# Changing a nanobody against RecO

The target was the DNA repair protein RecO from Balneolaceae.

Target sequence: MITKTEAIVLRSVDFQESSLIVTLFTRKHGKVAVIAKGARRPKSKLAAFFVPGQILEAVIFMKETREVQTLSDVSYLLKLDNLRTDLEKMALSVTALELTSQIIHSHEPNEDLFQLLVKMLSWINDREHVSRIMFPYLQIRLADAAGVGLQPDTTISNDSGTESGSGYMNIESGTISEIAEGSESIRLTPLQFAFVRESLHSMNSGIFTLKLSQSELSELIEYLDRYFRYHFEGTRPRKSDAIFEQILKN

Starting nanobody, numbered sequentially along the chain: QVQLQESGGGLVQAGGSLRLSCTTSGFKFDIYTMSWFRQAPGEEREFVGAIGMLGSETDYADSVKGRFTISRDNAKNTFYLQMNSLKTEDTAVYYCARLPDYDFFDDFDVWGQGTQVTVSS

The predicted pose of the binder on its target:
């Protein structure tokens, strides 16, 4: 079957003398591994298409009996040349691609996640610089698009003497609230709690006014990494992709 | 700079059809949701419909559903409102818009100048 789909390059690895194995997040078919034959030949113009984060229109010859499909043709849907112009942009774009690769499954499209990733990569590409607060924001928005977003709990404990504004990230239940739930609750500082709540509703001037310390920011990133590991623990890449297992681990 | 420009408005008889265009510049049109609004004299602006990025879902106000169709041509940075079975109540100034998209951290809406549509009986 020949299919045409929008696709995002998640990862590329060298294969044989002159080819690439490319992991694509396709709009129509979810995660698909393709061989781009001859892409590394000296005269080939193909290798540039397969830089992670590029947004392509791909023509793929798909066979249900294969784990790696054949790329027949490719063109740019959006050419994103500026994802790697500084360390923060590179780290943010790599994080977005790696988290997405952990979330998606082969042959299972996710339109909301696809659209979000296109928007995020385009936004990163178009900025001269990005703020480090974008890391936890990206984590929160990707979790939401993946269907495991944190849910605000408006139930409030009105205990006198409790510092207002602080709260918990309840990993197991997927909630953000003033009440700790279960054994996997992480206490958040008032600024961390406010940041997470603002990130769930809108990106407005509110999150840029929150002055998280460097340690508060680093902690929040780690807490959100734990959140992802908990909710995606059982969704590892399939062993049937053994040829490409190292692509998914890298 | 972001710019939106409507065209195609005019006078049409009830039951007739009209196609509006909105030409855009200054942003990556393909990946934005684009919207049509309208405003009758003395009324607030009301939502008419929207079309998602890369030609994804369309959404319409109940009052125009089945009669109006939104489409986009990403190669021309242009999107359209095809209005069929027009009624006198469809008389308004029609605006194209790019509303805020929190995934882009763009909290500013951008509007065209509007084009008059008048439906006569």
């Amino acid at each position: 079957m020949i299919t045409k789909t929008e696709a995002i390059v998640l990862r590329s690895v060298d294969f044989q003398e002159s080819s690439l194995i490319v992991t694509l997040f396709t709009r129509k078919h979810g995660k698909v591994a393709v061989i781009a034959k001859g892409a590394r030949r000296p005269k080939s113009k193909l290798a540039a298409f397969f830089v992670p984060g590029q947004i392509l229109e791909a023509v793929i010859f798909m066979k249900e009996t294969r784990e790696v499909q054949t790329l027949s043709d490719v063109s740019y849907l959006l050419k994103l040349d500026n994802l790697r112009t500084d360390l923060e942009k590179m780290a943010l774009s790599v994080t977005a691609l790696e988290l997405t690769s952990q979330i998606i499954h082969s042959h299972e499209p996710n339109e909301d996640l696809f659209q979000l990733l296109v928007k995020m990569l385009s936004w990163i590409n178009d900025r001269e610089h990005v703020s480090r607060i974008m890391f936890p924001y990206l984590q929160i928005r990707l979790a939401d698009a993946a269907g495991v977003g944190l849910q605000p709990d408006t139930t409030i404990s009105n205990d006198s003497g409790t510092e207002s504004g602080s709260g918990y990230m309840n990993i197991e239940s997927g909630t953000i609230s003033e009440i700790a739930e279960g054994s996997e609750s992480i206490r958040l500082t008032p600024l961390q709690f406010a940041f997470v709540r603002e990130s769930l509703h809108s990106m407005n001037s509110g999150i840029f006014t929150l002055k998280l310390s460097q340690s508060e920011l680093s902690e929040l990133i780690e807490y959100l990494d734990r959140y992802f590991r908990y909710h995606f623990e059982g969704t590892r890449p399939r062993k049937s992709d053994a040829i490409f297992e190292q692509i998914l681990k890298n | 700079q972001v710019q939106l420009q409507e065209s195609g408005g005019g006078l049409v008889q009830a039951g007739g059809s009209l196609r509006l265009s909105c030409t855009t510049s200054g942003f990556k049109f393909d990946i934005y949701t684009m919207s049509w609004f309208r405003q009758a004299p003395g009324e607030e602006r009301e939502f008419v419909g929207a079309i998602g990025m890369l030609g994804s879902e369309t959404d319409y106000a109940d009052s125009v559903k089945g009669r109006f169709t939104i489409s986009r041509d990403n190669a021309k940075n242009t999107f359209y409102l095809q209005m069929n079975s027009l009624k006198t109540e469809d008389t308004a100034v029609y605006y194209c818009a790019r509303l805020p998209d929190y995934d882009f951290f763009d909290d500013f809406d951008v509007w065209g100048q509007g084009t008059q549509v008048t439906v006569s009986s």

All structures and effects on binding came from computation, not experiment.

## Round 1: Met53Leu

Engineered into the starting nanobody, Met53Leu loosened predicted binding. Met53, in the binder's CDR2 loop, had rested against the target's helical residues Gln115, Val118 and Lys119. Leucine is similarly hydrophobic, though branched and less flexible. The variant could not be placed reliably, leaving the cause unclear.

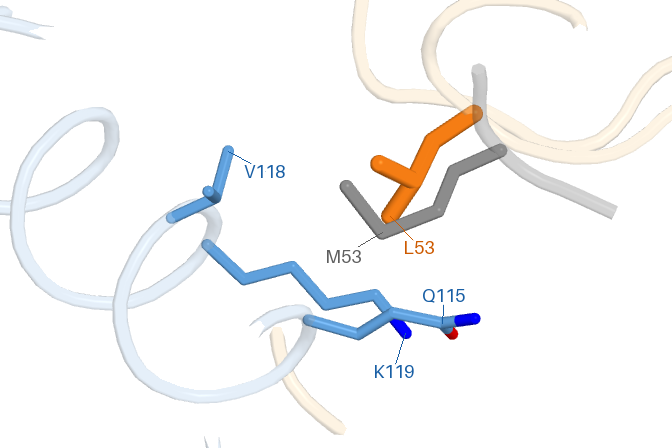
Met53Leu, with the old side chain in gray, the new one in orange, and target residues Gln115, Val118 and Lys119 in blue. The close-ups each come from a single predicted structure, whose polar contacts are dashed; the text follows the consensus of the predictions, so the two can differ.

## Round 2: Tyr102Trp

Relative to the start, Tyr102Trp reduced modelled binding. The binder's Tyr102, in CDR3, had lain against Ser202 and Met203 in a target loop. Tryptophan's larger ring system may have been awkward there, but no dependable structure emerged to show it.

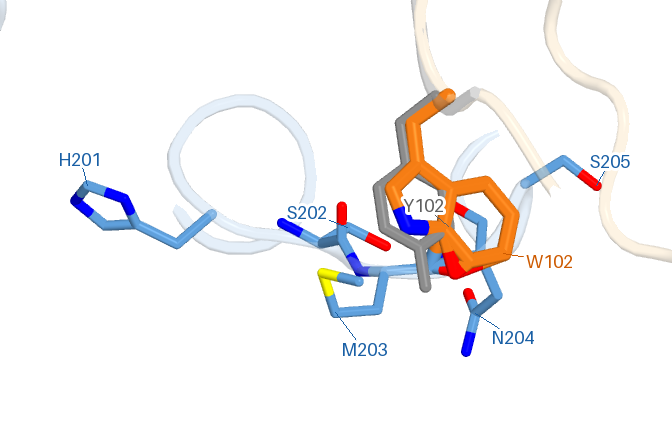
Tyr102Trp beside the target stretch from His201 to Ser205.

## Round 3: Met53Trp and Tyr102Lys

On this prediction, Met53Trp with Tyr102Lys made binding weaker, so the start remained the best design so far. One change added bulk facing the target's Gln115, Val118 and Lys119; the other replaced the ring by its Ser202 and Met203 with a flexible, charged chain. The pose was uncertain, and either could have been responsible.

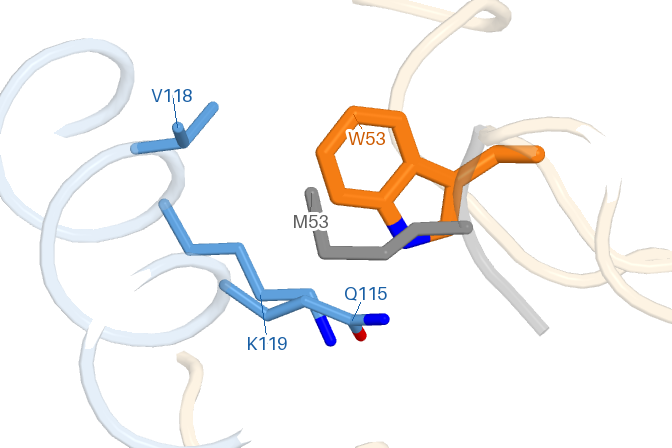
Met53Trp with target residues Gln115, Val118 and Lys119.

## Round 4: Gly52Arg

The consequence of Gly52Arg was greatly strengthened predicted binding. The CDR2 glycine had made no consistent contact, whereas arginine reached the target's Glu111 and formed a salt bridge. Pairing a long, positive side chain with this acid probably drove the gain.

Other contacts shifted too. The binder's Asp30 and Leu54 settled against target Leu78, and its Met53 backbone hydrogen-bonded to target Arg27. Meanwhile, binder Leu54 left target Leu77, binder Tyr102 left target Met203, and binder Asp103 lost its salt bridge to target Arg141. Gly52Arg was carried forward.

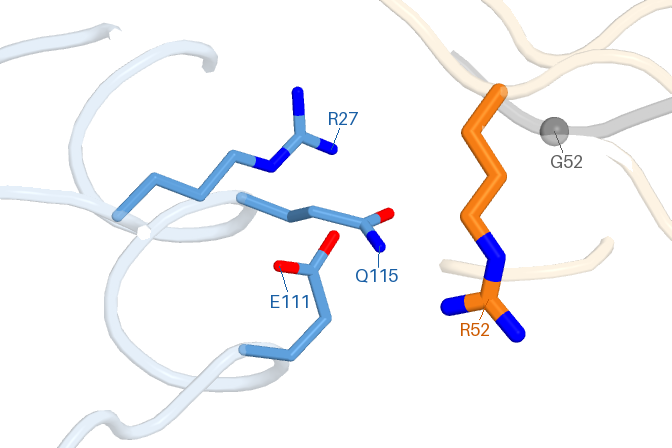
Gly52Arg with target residues Arg27, Glu111 and Gln115.

## Round 5: Gly55Leu and Glu57Arg

Against the best design so far, the computed binding of Gly55Leu with Glu57Arg was judged far worse. In CDR2, Gly55 had only grazed the target's Glu6 and Arg27, while Glu57 sat near the like-charged target Glu111. Reversing that charge might have relieved repulsion, but might also have crowded positive charges around the binder's Arg52 and the target's Arg27. Without a reliable pose, neither change could be singled out.

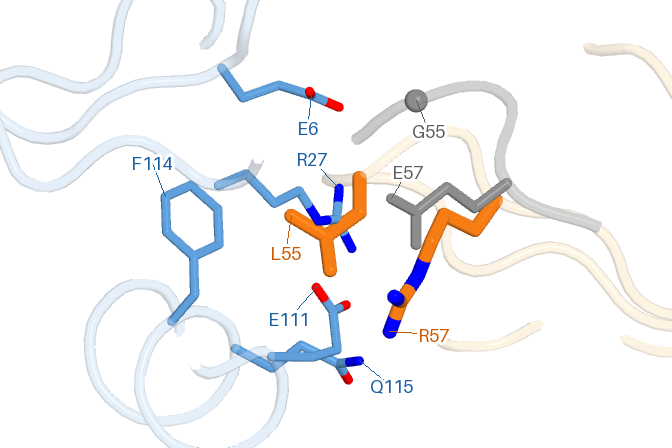
Gly55Leu and Glu57Arg laid onto the earlier pose, near target residues Glu6, Arg27 and Glu111.

## Round 6: Ile31Asp

Introducing Ile31Asp loosened predicted binding sharply. This CDR1 isoleucine had nestled against the target's Val118, Lys119 and Ser122, and the variant found no convincing placement. Aspartate might seem a natural partner for lysine, but losing hydrophobic contact and partly burying a charge probably cost more than any attraction returned.

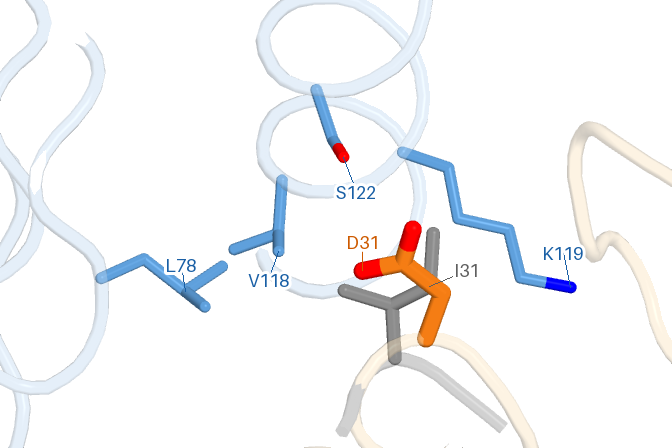
Ile31Asp laid onto the earlier pose, with target residues Leu78, Val118, Lys119 and Ser122.

## Round 7: Met53Ser and Phe105Ser

What Met53Ser and Phe105Ser did to modelled binding was reduce it severely. The binder's Met53 had covered target Gln115, Val118 and Lys119, and its Phe105, in CDR3, had leaned on target Trp123. Small, polar serines presumably left both patches poorly covered, although the variant's position was unresolved and the two effects could not be separated.

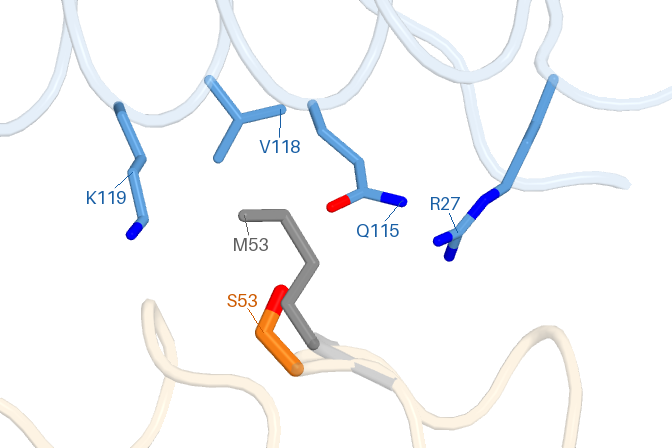
Met53Ser laid onto the earlier pose, with target residues Arg27, Gln115, Val118 and Lys119.

## Round 8: Gly55Tyr

Gly55Tyr was predicted to leave binding about the same. Where glycine had hardly reached the target, tyrosine lay against its Glu6, Arg27 and Phe114 and hydrogen-bonded to its Gln115. The binder's Ile31 backbone also bonded to that glutamine, and its Leu54 regained target Leu77.

In exchange, binder Arg52 came near the like-charged target Arg27, binder Met53 lost its backbone bond to that arginine, and CDR1 lost packing against target Leu78 and Asp126. Gains and losses apparently cancelled, and the change was not kept.

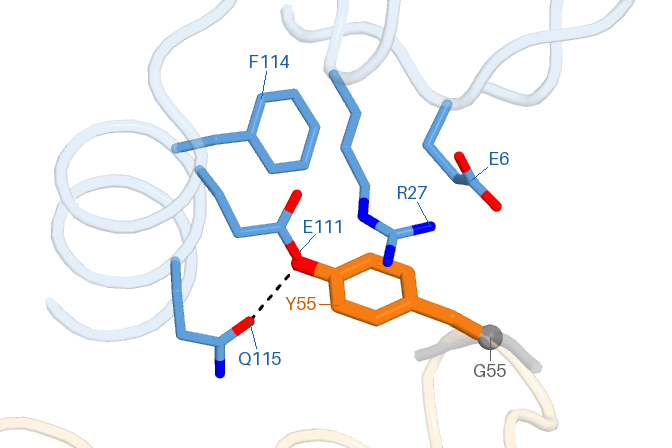
Gly55Tyr with target residues Glu6, Arg27, Phe114 and Gln115.

## Round 9: Ile31Tyr and Phe105Asp

Together, Ile31Tyr and Phe105Asp resulted in much weaker computed binding. The first put a large ring where isoleucine had fitted against target Val118, Lys119 and Ser122. The second put a charge where phenylalanine had met target Trp123. Either could have spoiled hydrophobic packing, but there was no trustworthy pose to check.

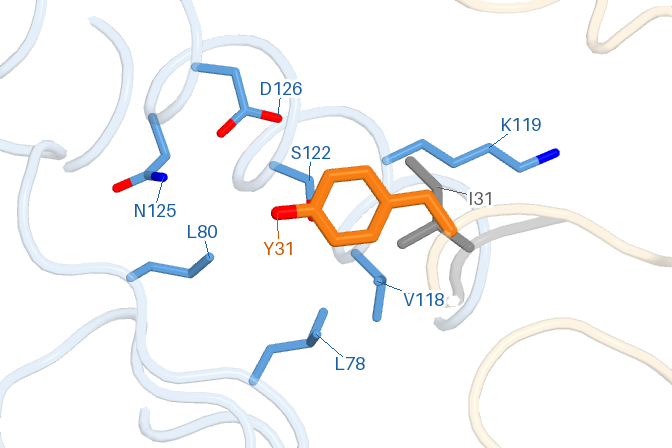
Ile31Tyr amid target residues including Leu78, Val118, Lys119 and Ser122.

## Round 10: Tyr102Pro

The Tyr102Pro variant was compared with the best design so far, and its predicted binding was judged better. With Gly52Arg present, the tyrosine had contacted target Asp112 and Leu116, its backbone bonding to target Lys119. Proline sat against target Ser202 instead.

The binder's Asp103 now met target Leu116 and traded a backbone hydrogen bond to target Arg141 for a salt bridge. Binder Phe105 reached target Ile207, while binder Phe104 left target Met120 and Trp123. Proline restricts the backbone, so it may have favored a CDR3 shape that placed its neighbors better. It was kept alongside Gly52Arg.

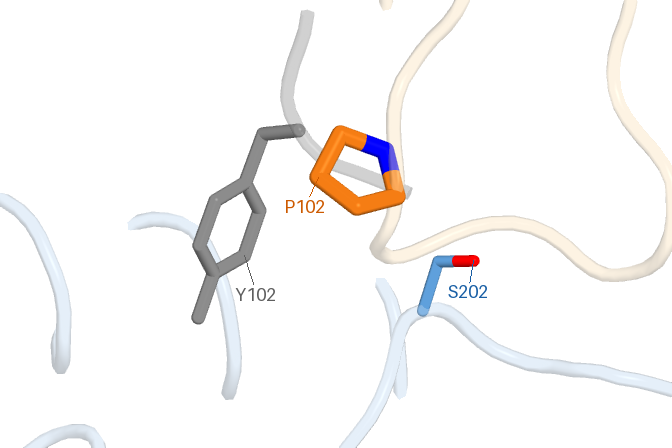
Tyr102Pro beside target Ser202, with the old binder laid onto the new pose.

## Round 11: Met53Leu and Phe104Leu

Built into that design, Met53Leu and Phe104Leu tightened modelled binding, and both were carried forward. The binder's Leu53 retained methionine's packing against target Gln115, Val118 and Lys119, plus the backbone bond to target Arg27. Its Leu104 rested on target Lys119, as phenylalanine had.

The gains appeared elsewhere: binder Arg52 packed against target Glu111 and Gln115, and binder Leu54 against target Leu77, suggesting a snugger CDR2. Met53Leu alone had hurt the starting design, so the difference could reflect Phe104Leu, the changes kept in between, or their combination.

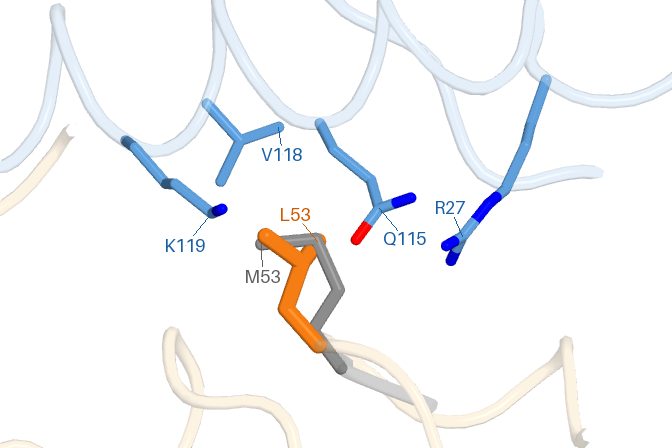
Met53Leu with target residues Arg27, Gln115, Val118 and Lys119.

## Round 12: Pro102Gly and Asp103Asn

Relative to the best design so far, Pro102Gly with Asp103Asn greatly reduced predicted binding. The proline had touched target Ser202 and made a backbone hydrogen bond to target Asn204, while the aspartate formed salt bridges with target Lys119 and Arg141. No clear pose emerged, but a floppier loop and a missing charge were both plausible causes.

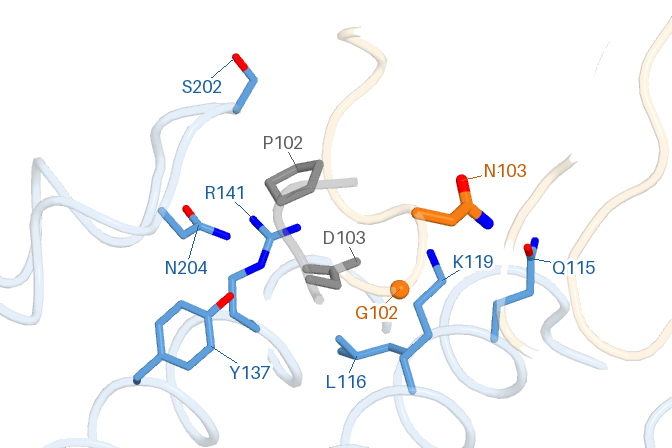
Pro102Gly and Asp103Asn laid onto the earlier pose, near target residues Lys119, Arg141, Ser202 and Asn204.

## Round 13: Asp103Gln

On this prediction, Asp103Gln made binding far weaker. Aspartate had tucked against target Leu116 and paired with target Lys119 and Arg141; the longer, neutral glutamine only brushed them. The binder's Arg52 and Glu57 also lost packing. With the proline untouched, this pointed to a need for a short, negative side chain here.

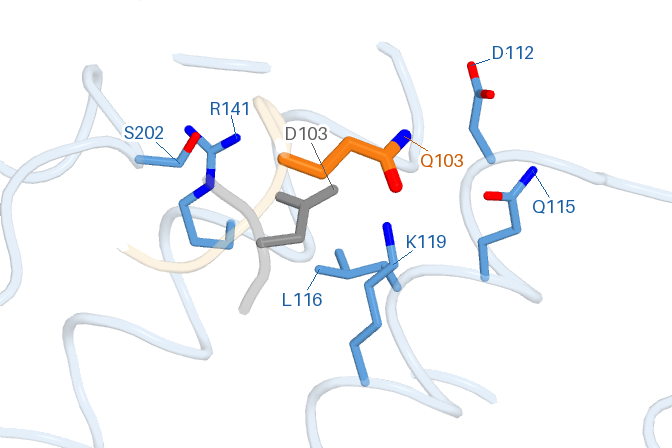
Asp103Gln near target residues Leu116, Lys119 and Arg141, with the old binder laid onto the new pose.

## Round 14: Phe105Tyr

The consequence of Phe105Tyr was a steep fall in computed binding. The phenylalanine had occupied a largely hydrophobic pocket formed by the target's Trp123, Met134, Tyr137, Asn204, Ile207 and Phe208. Tyrosine adds only a hydroxyl, which may have lacked room or a hydrogen-bond partner, though the variant's placement was too uncertain to tell.

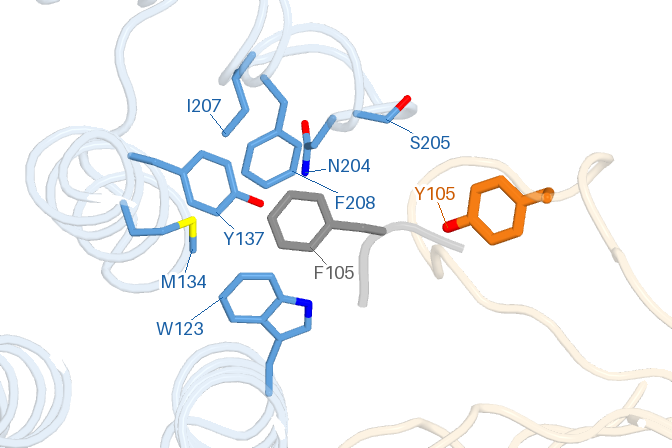
Phe105Tyr laid onto the earlier pose, among target residues including Trp123, Met134, Tyr137, Ile207 and Phe208.

## Round 15: Asp101Phe

Set against the best design so far, Asp101Phe was judged far worse in predicted binding. This CDR3 aspartate had lain against target Lys119 and formed a salt bridge with it, whereas phenylalanine merely skimmed target Asp112 and Gln115. The binder's Thr33 gained a hydrogen bond to target Gln115, but its Leu54, Glu57 and Asp103 lost packing. Both lost charge and added bulk could have contributed.

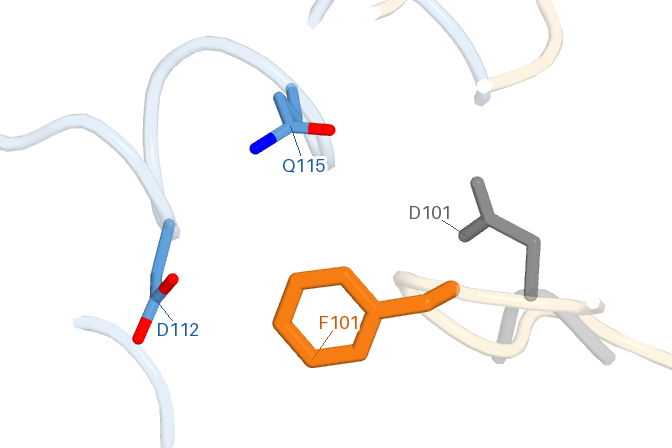
Asp101Phe near target Asp112 and Gln115, with the old binder laid onto the new pose.

## Round 16: Asp101Thr

Introducing Asp101Thr loosened modelled binding greatly. Threonine, close to aspartate in size, still touched target Lys119 but could not form the salt bridge, and the binder's Arg52, Leu54 and Glu57 lost packing. Since small and large neutral replacements both fared badly, charge was probably what mattered.

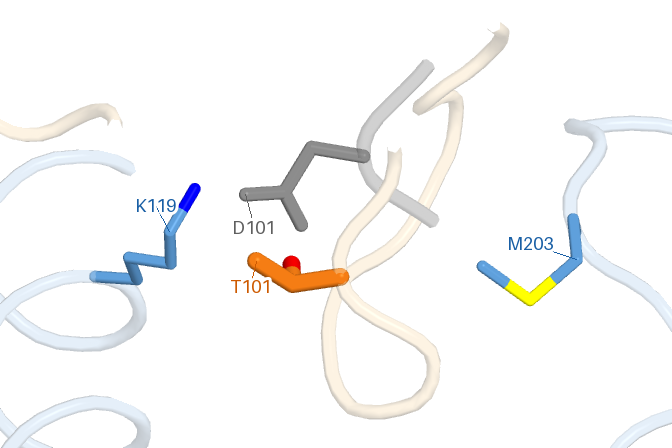
Asp101Thr with target residues Lys119 and Met203.

## The final design and what RecO wants

The best design overall came from round 11 and carried Gly52Arg, Met53Leu, Tyr102Pro and Phe104Leu. Its predicted binding was far better than the start's, and its interface was modelled with confidence.

Final sequence: QVQLQESGGGLVQAGGSLRLSCTTSGFKFDIYTMSWFRQAPGEEREFVGAIRLLGSETDYADSVKGRFTISRDNAKNTFYLQMNSLKTEDTAVYYCARLPDPDLFDDFDVWGQGTQVTVSS

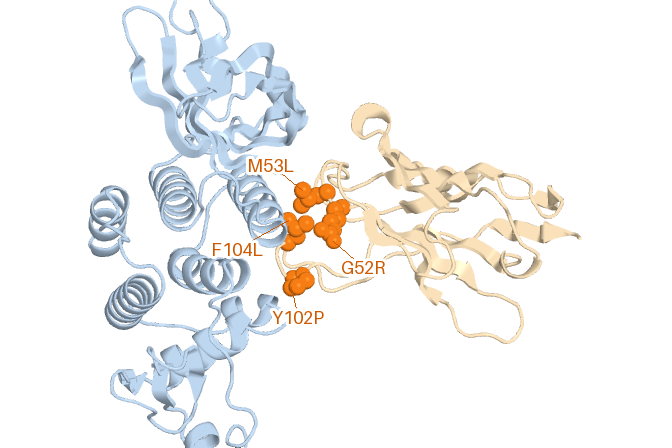
The final complex, with the target in pale blue, the binder in pale orange and side chains that differ from the start as orange spheres.

The predictions favored complementary charges: arginine at binder position 52 facing the target's Glu111, and aspartates at binder positions 101 and 103 engaging its Lys119, with the latter also reaching its Arg141. They favored hydrophobic packing alongside, with binder Phe105 in the pocket by target Trp123 and binder Ile31 against the target helix. Proline was the best residue tried at binder position 102, while leucines at 53 and 104 were supported only as a pair.

The changes to avoid, by the same predictions, were neutralizing either aspartate, putting a charge at binder position 31, and adding even a hydroxyl to the ring at 105. Extra contact alone was not enough: tyrosine at binder position 55 touched more of the target without improving predicted binding.